How can a small protein grip a surface where acidic side chains lie among exposed backbone and patches of nonpolar carbon? Every polar group it buries gives up water and needs a new partner, and every nonpolar group has to fit the space available. That is the problem posed by this site on Stage III sporulation protein AH from Bacillales, whose sequence here may represent a single domain.

Target: MYKVKVNPKNLIYKQLIDLAFNYCDTFHLVIRKDMGKIRHLKKMLLKIKPSLIELREESEWASTILDDETAYVYYYNTQDATTQDFIKNNVDSLYSWEQPELPEDLSFFKNGEVWLATSSHENECYIFPTNQNEIDNLQNINGLELEKEEE

The starting binder has 91 residues: NSSLSSKEKDLLRKYLRQLAKLIRKAAAAGKFKDKDGNPVSEDDVLAKVVSNGNKLKDEEARAVYRSFTPLGQANAKILVAKIKRILKKAQ

Structure prediction before any mutation:
Amino acid sequence: MYKVKVNPKNLIYKQLIDLAFNYCDTFHLVIRKDMGKIRHLKKMLLKIKPSLIELREESEWASTILDDETAYVYYYNTQDATTQDFIKNNVDSLYSWEQPELPEDLSFFKNGEVWLATSSHENECYIFPTNQNEIDNLQNINGLELEKEEE
Amino acid sequence: NSSLSSKEKDLLRKYLRQLAKLIRKAAAAGKFKDKDGNPVSEDDVLAKVVSNGNKLKDEEARAVYRSFTPLGQANAKILVAKIKRILKKAQ
Repeated sequence: MYKVKVNPKNLIYKQLIDLAFNYCDTFHLVIRKDMGKIRHLKKMLLKIKPSLIELREESEWASTILDDETAYVYYYNTQDATTQDFIKNNVDSLYSWEQPELPEDLSFFKNGEVWLATSSHENECYIFPTNQNEIDNLQNINGLELEKEEE
Repeated sequence: NSSLSSKEKDLLRKYLRQLAKLIRKAAAAGKFKDKDGNPVSEDDVLAKVVSNGNKLKDEEARAVYRSFTPLGQANAKILVAKIKRILKKAQ
């Protein structure tokens, strides 16, 4: 498991998203019920509705566990280039996926396993590479600062 | 413990509560039984998760982590890393 030490921005962010879309089959975005008005966020997500796999009301998602409330967790497939462009071009950084302006906590899954987990309000991201090729390609992103977490 | 700020103490309590919730969810699904089929205490499972439970070479620790869902495993690993950072500062 690797911790991302500095918010990936601009070209670094775009390169990270390209790797995530290449390696992963699913991502999620989250709309929290306790962070103000959400209608504009739901309207924004209509632009990527063709990639929507499932909407769930859950108290747990990648990086986050709530006590007694749920959030809207939107799961999308990574197959569509228009969806990839939407994720790359609506923000200038990974942690910009944050309410009230945008949905929360952009995170990616490979074969049902968490590959990238983001907590935007905490400015935290963890990556779970599945092989050495993924590690090497992540490390080849100039300016992506990774720290290996010893377990 | 007295070396931690009030904010760090609140975070530690939050992360431990979140781990406890993952453990209770898995226990409700029938996980965490001893050899006789009796429930293992939540505190014993939590101690294993925090101190030893994320080591892939330790079979007992691996068995605890396999009791979570794939999402729960990732969240537990993240929470343990965050807890260990706080506890290391208290040393």

All structures and binding changes described here are computed predictions, not observations.

The binder meets the target mainly through helices 1 and 4, with some help from a loop. Helix 1 lies along the target's Ile65 and Asp67, while helix 4 runs from the target's Glu60 loop across strands bearing Tyr126 and Phe128. Each trial alters the best design so far, called the template. Changed residues always belong to the binder, and the partners they touch belong to the target.

Trial 1 makes K21E, N54H and I78W. Lys21 hydrogen-bonds to the backbone of Leu66 and Asp67, Asn54 touches Glu151, and Ile78 rests on Tyr126 and Phe128. Which way does binding move?

Prediction: Sharply downward. Glu21 loses those hydrogen bonds and puts negative charge near Asp67. His54 still touches Glu151, but Trp78 leaves Phe128 and spreads toward Ser63 and Ser119. Repulsion and excess bulk are both plausible causes.

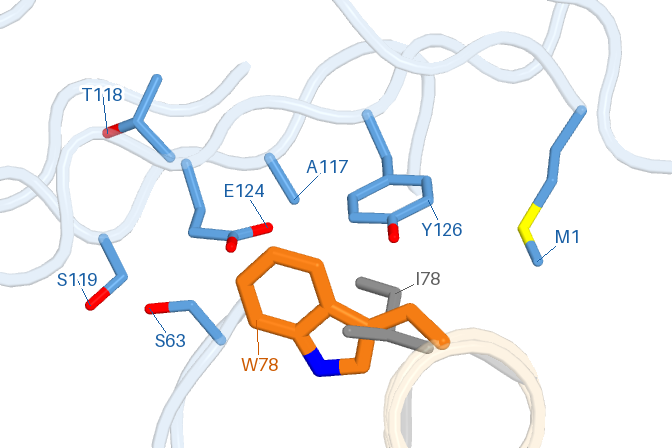
I78W near the target's Ser63, Ser119 and Tyr126, with the old side chain gray, the new one orange and target residues blue. Here and below, any dashes link polar atoms that lie close in one sampled model; the text goes by what most predictions agree on, which may be fewer bonds.

Trial 2 makes K25V and L79F. Lys25 forms a salt bridge with Glu60, and Leu79 only grazes Ile65. True or false: would this pair favor binding?

Prediction: False; binding is about the same. Val25 has no lasting partner, while Phe79 lies against Ser63, Thr64 and Ile65. The added packing may offset the lost salt bridge, or neither may matter much.

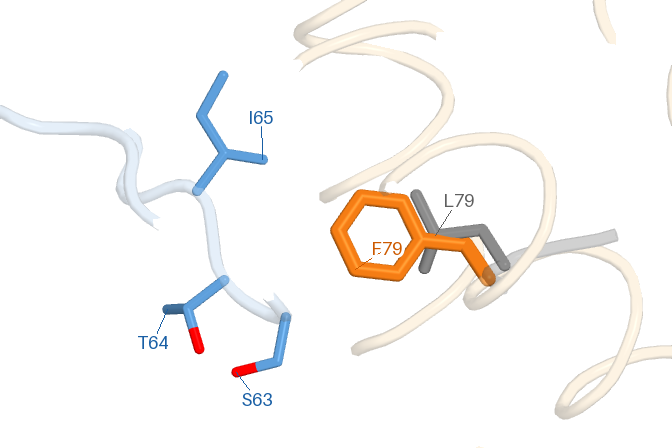
L79F with the target's Ser63, Thr64 and Ile65.

Trial 3 makes L71Y and R85Y. Leu71 sits against Glu60, Trp61 and Ala62. Arg85, though close to the positive Lys3, hydrogen-bonds to Tyr126 and pairs with Glu149. What outcome do you expect?

Prediction: Binding is likely much impaired. Tyr71 leaves Glu60, reaches Phe109 and hydrogen-bonds to the target's Tyr75, but Tyr85 holds on to nothing. Losing arginine's reach and charge may outweigh the new contacts, or the ring at 71 may itself fit poorly.

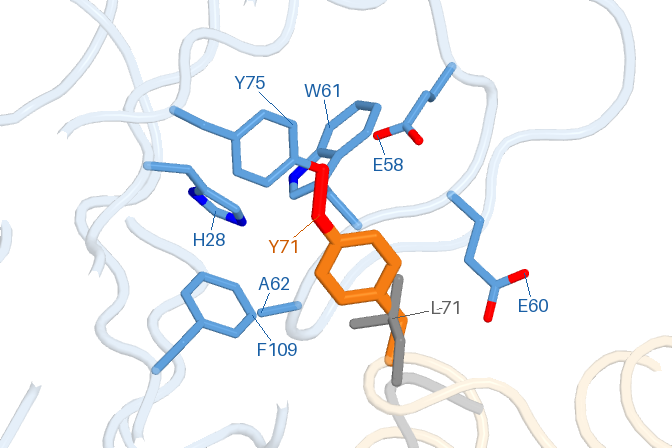
L71Y with the target's Trp61, Ala62, Tyr75 and Phe109.

Trial 4 makes R17A, L79T and K82E. Arg17 pairs with Asp67, Leu79 brushes Ile65, and Lys82 bridges to Glu122 and Glu124. In which direction does binding go?

Prediction: Steeply downward, and the binder has no reliable placement from which to read contacts. Removing one positive charge and reversing another plausibly undermines its attraction to these acidic patches.

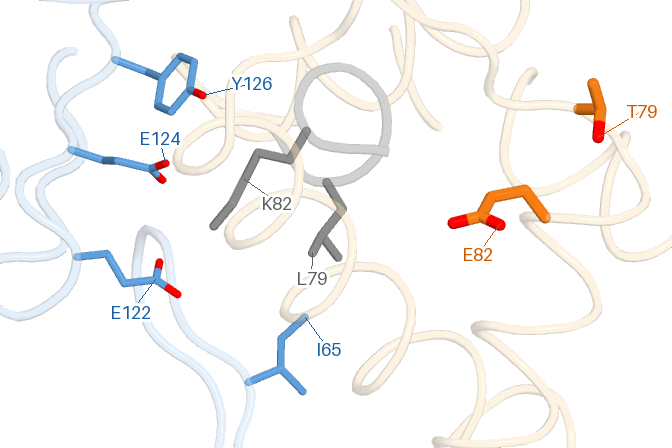
K82E and L79T overlaid on the template's pose, with the target's Ile65, Glu122 and Glu124.

Trial 5 makes L71F, G72F and K82R. Leu71 lies on the Glu60 loop, Gly72 just reaches Glu60, and Lys82 pairs with Glu122 and Glu124. Is it true that these larger side chains help?

Prediction: False; they strongly disfavor binding. Phe71 adds Phe109, Phe72 finds no stable partner, and Arg82 keeps the salt bridges while bonding to Ser119. The binder's Asn75 loses its hydrogen bond to Glu60, so the rings may disturb the seating of helix 4.

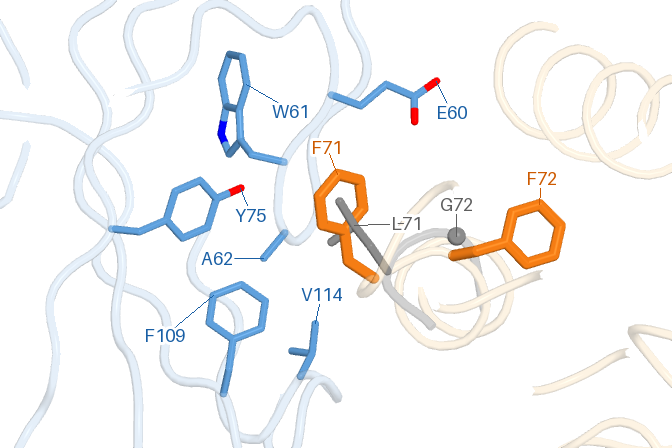
L71F and G72F with the target's Glu60, Trp61, Ala62 and Phe109.

Trial 6 makes A74L and K82L. Ala74 nestles against Val114 and Phe128, and Lys82 faces Glu122 and Glu124. How should this variant compare with the template?

Prediction: It likely binds far less well, and its position on the target is uncertain. Leucine may be too large for the space at 74, and at 82 it cannot form salt bridges.

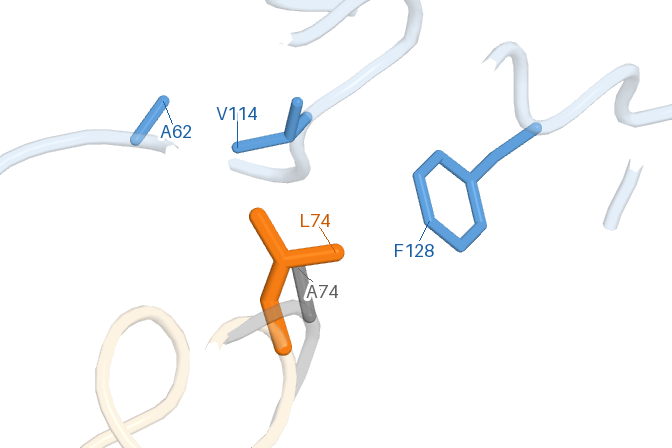
A74L with the target's Ala62, Val114 and Phe128.

Trial 7 makes K9Q and K77R. Lys9 has no regular target partner, while Lys77 lies across Met1 and Phe128. Does binding rise, fall or hold steady?

Prediction: It rises, and this variant becomes the template. Arg77 keeps the packing and adds a salt bridge to Glu151, although the binder's Lys82 lets go of Glu122. Gln9 stays off the interface, so arginine's longer reach is the likelier explanation, though it is not tested alone.

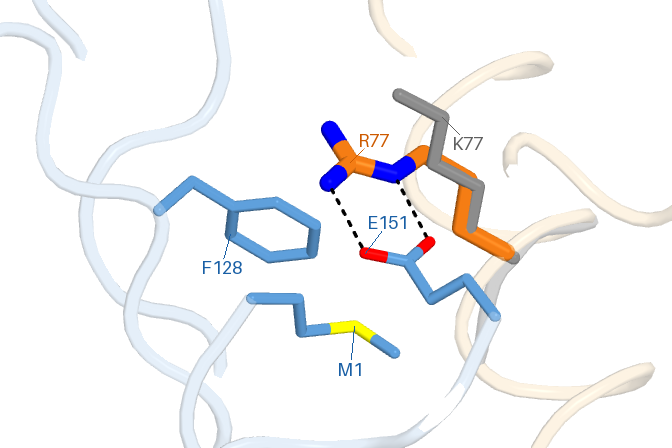
K77R with the target's Met1, Phe128 and Glu151.

Trial 8 makes K55N, K57R and A61I. In the template, loop residue Lys55 shares a backbone hydrogen bond with Glu151, while Lys57 and helix 3's Ala61 make no sustained target contact. True or false: does this set favor binding?

Prediction: True, and all three changes are carried forward into the template. Asn55 and Arg57 only skim Glu151, and Ile61 remains away from the target, but the binder's Leu56 now rests on Glu151. The loop may settle more favorably, though the contacts do not show which change is responsible.

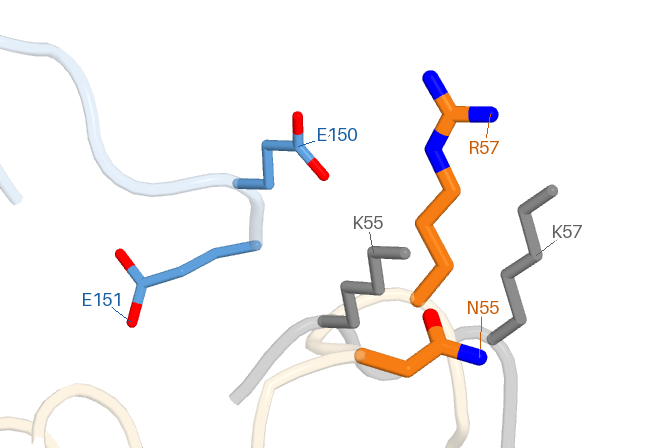
K55N and K57R with the target's Glu150 and Glu151.

Trial 9 makes N54R and R77K. Asn54 lightly touches Glu150 and Glu151, and Arg77 lies on Met1 and Phe128 while pairing with Glu151. What is the expected result?

Prediction: Binding is likely impaired. Lys77 keeps the packing without the salt bridge, and Arg54 leans on Glu151 while the binder's Leu56 loses its packing there. A positive charge nearby seems a poor substitute for arginine at 77.

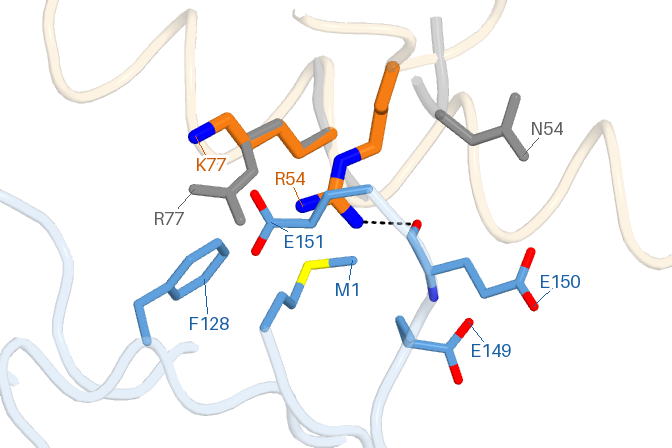
R77K and N54R with the target's Met1, Phe128, Glu150 and Glu151.

Trial 10 makes R77I and K82Q. Arg77 spans Met1, Phe128 and Glu151, and Lys82 pairs with Glu124. Which way does binding shift?

Prediction: Downward. Ile77 still covers Met1 and Phe128, and Gln82 hydrogen-bonds to Glu124, but neither is charged. Packing and a neutral hydrogen bond apparently fail to replace the salt bridges.

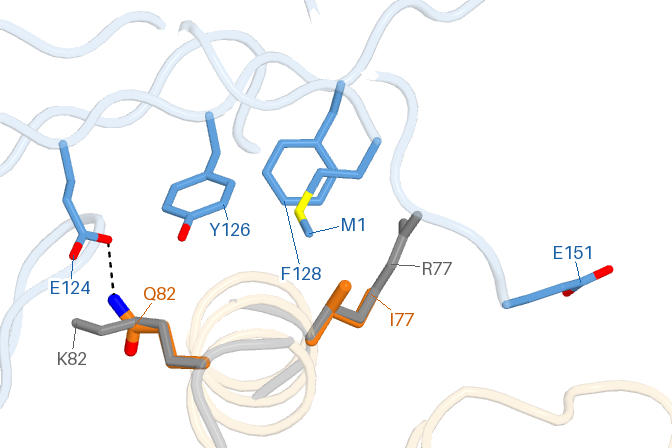
R77I and K82Q with the target's Met1, Glu124, Phe128 and Glu151.

Trial 11 makes N55V, R57Y and G72D. Asn55 and Arg57 graze Glu151, and Gly72 is just within reach of Glu60. Is it true that binding benefits?

Prediction: False; binding is heavily disfavored. Val55 and Tyr57 lose touch with the target, Asp72 sits near the like-charged Glu60, and the binder's Leu71 and Asn75 both release Glu60. As with phenylalanine earlier, a side chain at 72 may unsettle this region, here with repulsion added.

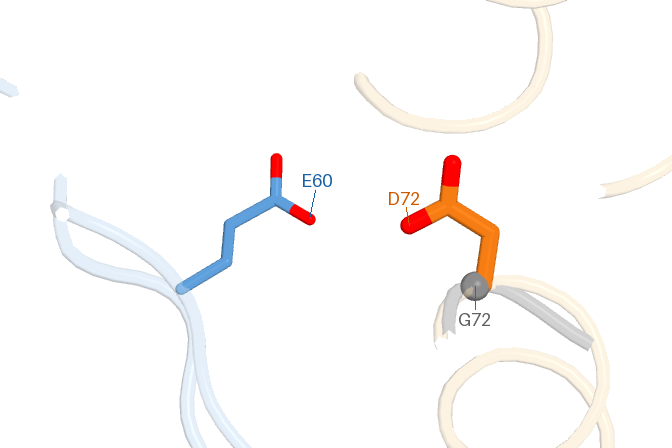
G72D with the target's Glu60.

Trial 12 makes P70I, N75D and R77K. Pro70 rests on Glu113, Asn75 hydrogen-bonds to Glu60 and the backbone of Trp61 and Ser63, and Arg77 pairs with Glu151. How does the variant fare?

Prediction: Binding is likely severely impaired. Ile70 loses contact, Lys77 lacks the salt bridge, and Asp75 forfeits the hydrogen bonds. Aspartate resembles asparagine in shape, but it lacks the amide donor and probably repels Glu60.

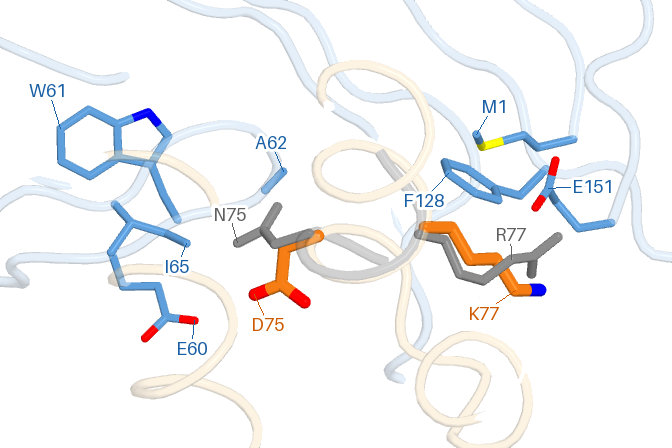
N75D and R77K with the target's Glu60, Trp61, Phe128 and Glu151.

Trial 13 makes Q18K and R85Y. Gln18 lies against Ile65 and bonds to its backbone, while Arg85 engages Tyr126 and Glu149. What is the direction of any change in binding?

Prediction: Downward. Lys18 preserves the Ile65 contacts and gains a salt bridge to Asp67, yet Tyr85 again has no partner. The loss at 85 is the more probable cause.

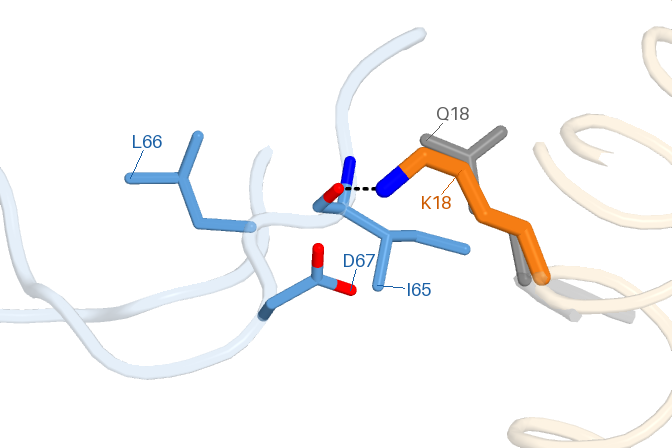
Q18K with the target's Ile65, Leu66 and Asp67.

Trial 14 makes K21R, P70H and R77H. Lys21 touches Ile65 and the backbone of Leu66 and Asp67, Pro70 meets Glu113, and Arg77 contacts Met1, Phe128 and Glu151. True or false: would these changes favor binding?

Prediction: False; they disfavor it greatly. Arg21 and His70 keep their predecessors' partners, but His77 retains only Met1. Short and mostly neutral, histidine seems unable to do either of arginine's jobs, though the other changes may share the cost.

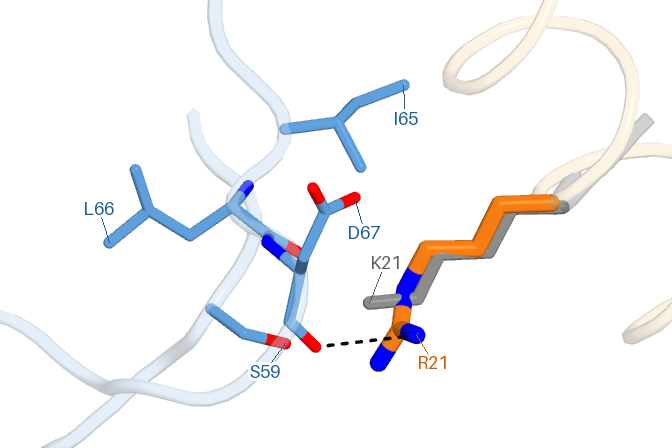
K21R with the target's Ile65, Leu66 and Asp67.

Trial 15 makes L56R, K82F and R85Y. Leu56 has both packing and a backbone hydrogen bond with Glu151, Lys82 pairs with Glu124, and Arg85 engages Tyr126 and Glu149. What should happen to binding?

Prediction: It is likely far weaker. Phe82 lies on Glu124 and Tyr126, while Arg56 and Tyr85 make no lasting contact. Aromatic packing appears not to repay the lost salt bridges and loop contact.

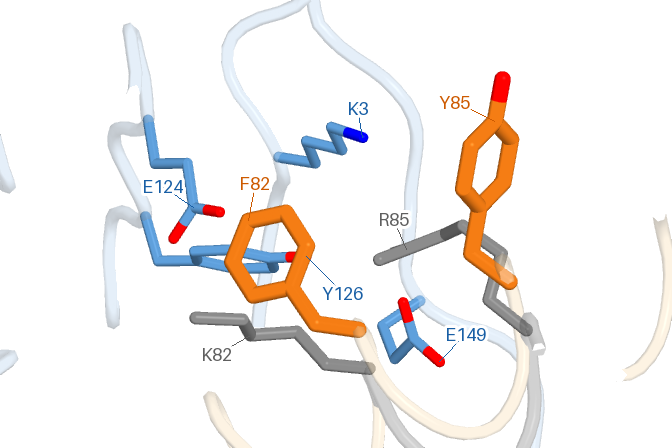
K82F and R85Y with the target's Lys3, Glu124, Tyr126 and Glu149.

Trial 16 makes L22Y, L71F and N75S. Leu22 rests on Ile65, Leu71 lies along Glu60 to Ala62, and Asn75 bonds to Glu60, Trp61 and Ser63. Does binding go up, go down or stay level?

Prediction: It goes far down. Tyr22 adds Glu60 and Phe71 adds the target's Tyr75 and Phe109, but Ser75 keeps only the bond to Ser63. The binder's Arg17 and Gln18 also lose Asp67 and Ile65, respectively. Serine is probably too short, and the rings may displace neighboring contacts.

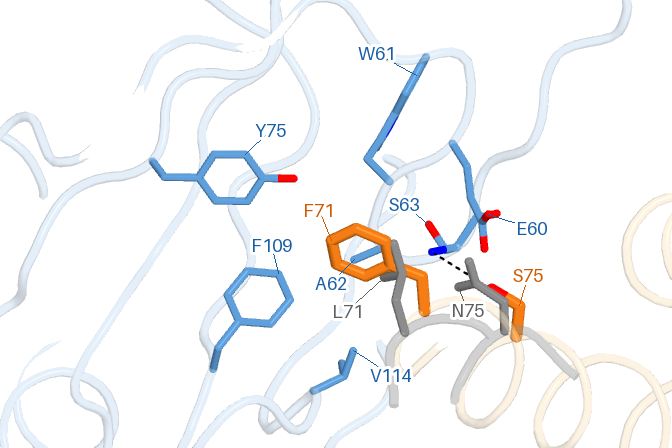
L71F and N75S with the target's Glu60, Trp61, Ser63 and Phe109.

Trial 17 makes R17H, L56K and R77L. Arg17 pairs with Asp67, Leu56 holds Glu151, and Arg77 joins Met1, Phe128 and Glu151. Is it true that this combination aids binding?

Prediction: False; it disfavors binding. His17 offers Asp67 a hydrogen bond in place of a salt bridge, Lys56 hardly reaches Glu151, and Leu77 keeps only the nonpolar contacts. A looser hold on these acidic residues plausibly explains the decline.

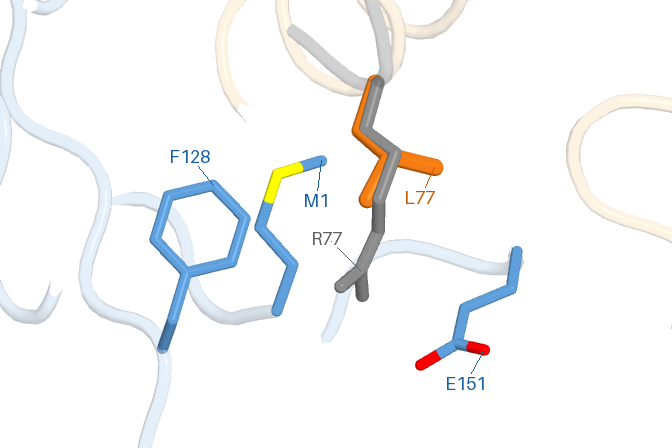
R77L with the target's Met1, Phe128 and Glu151.

The best design overall is the template from trial 8, carrying K9Q, K55N, K57R, A61I and K77R. It is predicted to bind far better than the start, with a confidently modelled interface.

Its sequence is: NSSLSSKEQDLLRKYLRQLAKLIRKAAAAGKFKDKDGNPVSEDDVLAKVVSNGNNLRDEEIRAVYRSFTPLGQANARILVAKIKRILKKAQ

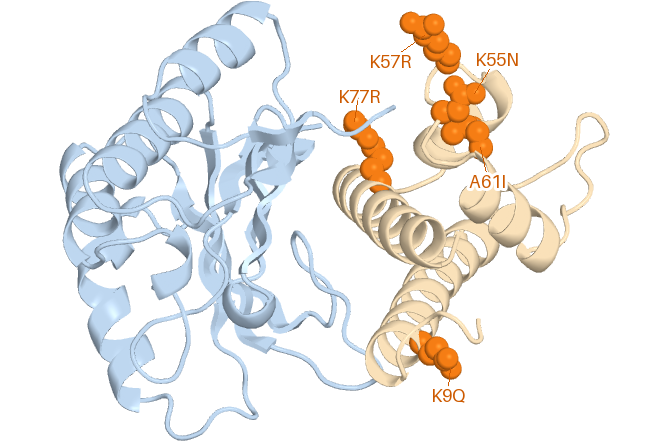
The whole final complex, with the target pale blue, the binder pale orange and side chains that differ from the start as orange spheres.

What, then, does this target want? Because the changes come in groups, lessons about single positions remain inferences. The predictions favor long, positive side chains on helix 4: Arg77 lying over the target's Met1 and Phe128 to reach Glu151, Lys82 facing Glu124, and Arg85 meeting Tyr126 and Glu149. They also favor the binder's Asn75 as a hydrogen-bond donor to the Glu60 loop, modest nonpolar residues at Pro70, Leu71, Ala74 and Ile78, and glycine at 72.

On helix 1, the favored design keeps Lys14 and Arg17 paired with the target's Glu122 and Asp67, and Gln18, Lys21 and Leu22 gathered around Ile65. The salt bridge from the binder's Lys25 looks more negotiable, at least alongside Phe79. In the binder's loop, leucine at 56 fares better than the positive replacements tried.

The predictions argue against acidic residues at binder positions 21, 72, 75 and 82, tyrosine at 85, and extra bulk at 71, 72, 74 and 78. They favor charge that reaches a specific partner and side chains that fit, since touching more of the target does not by itself improve predicted binding.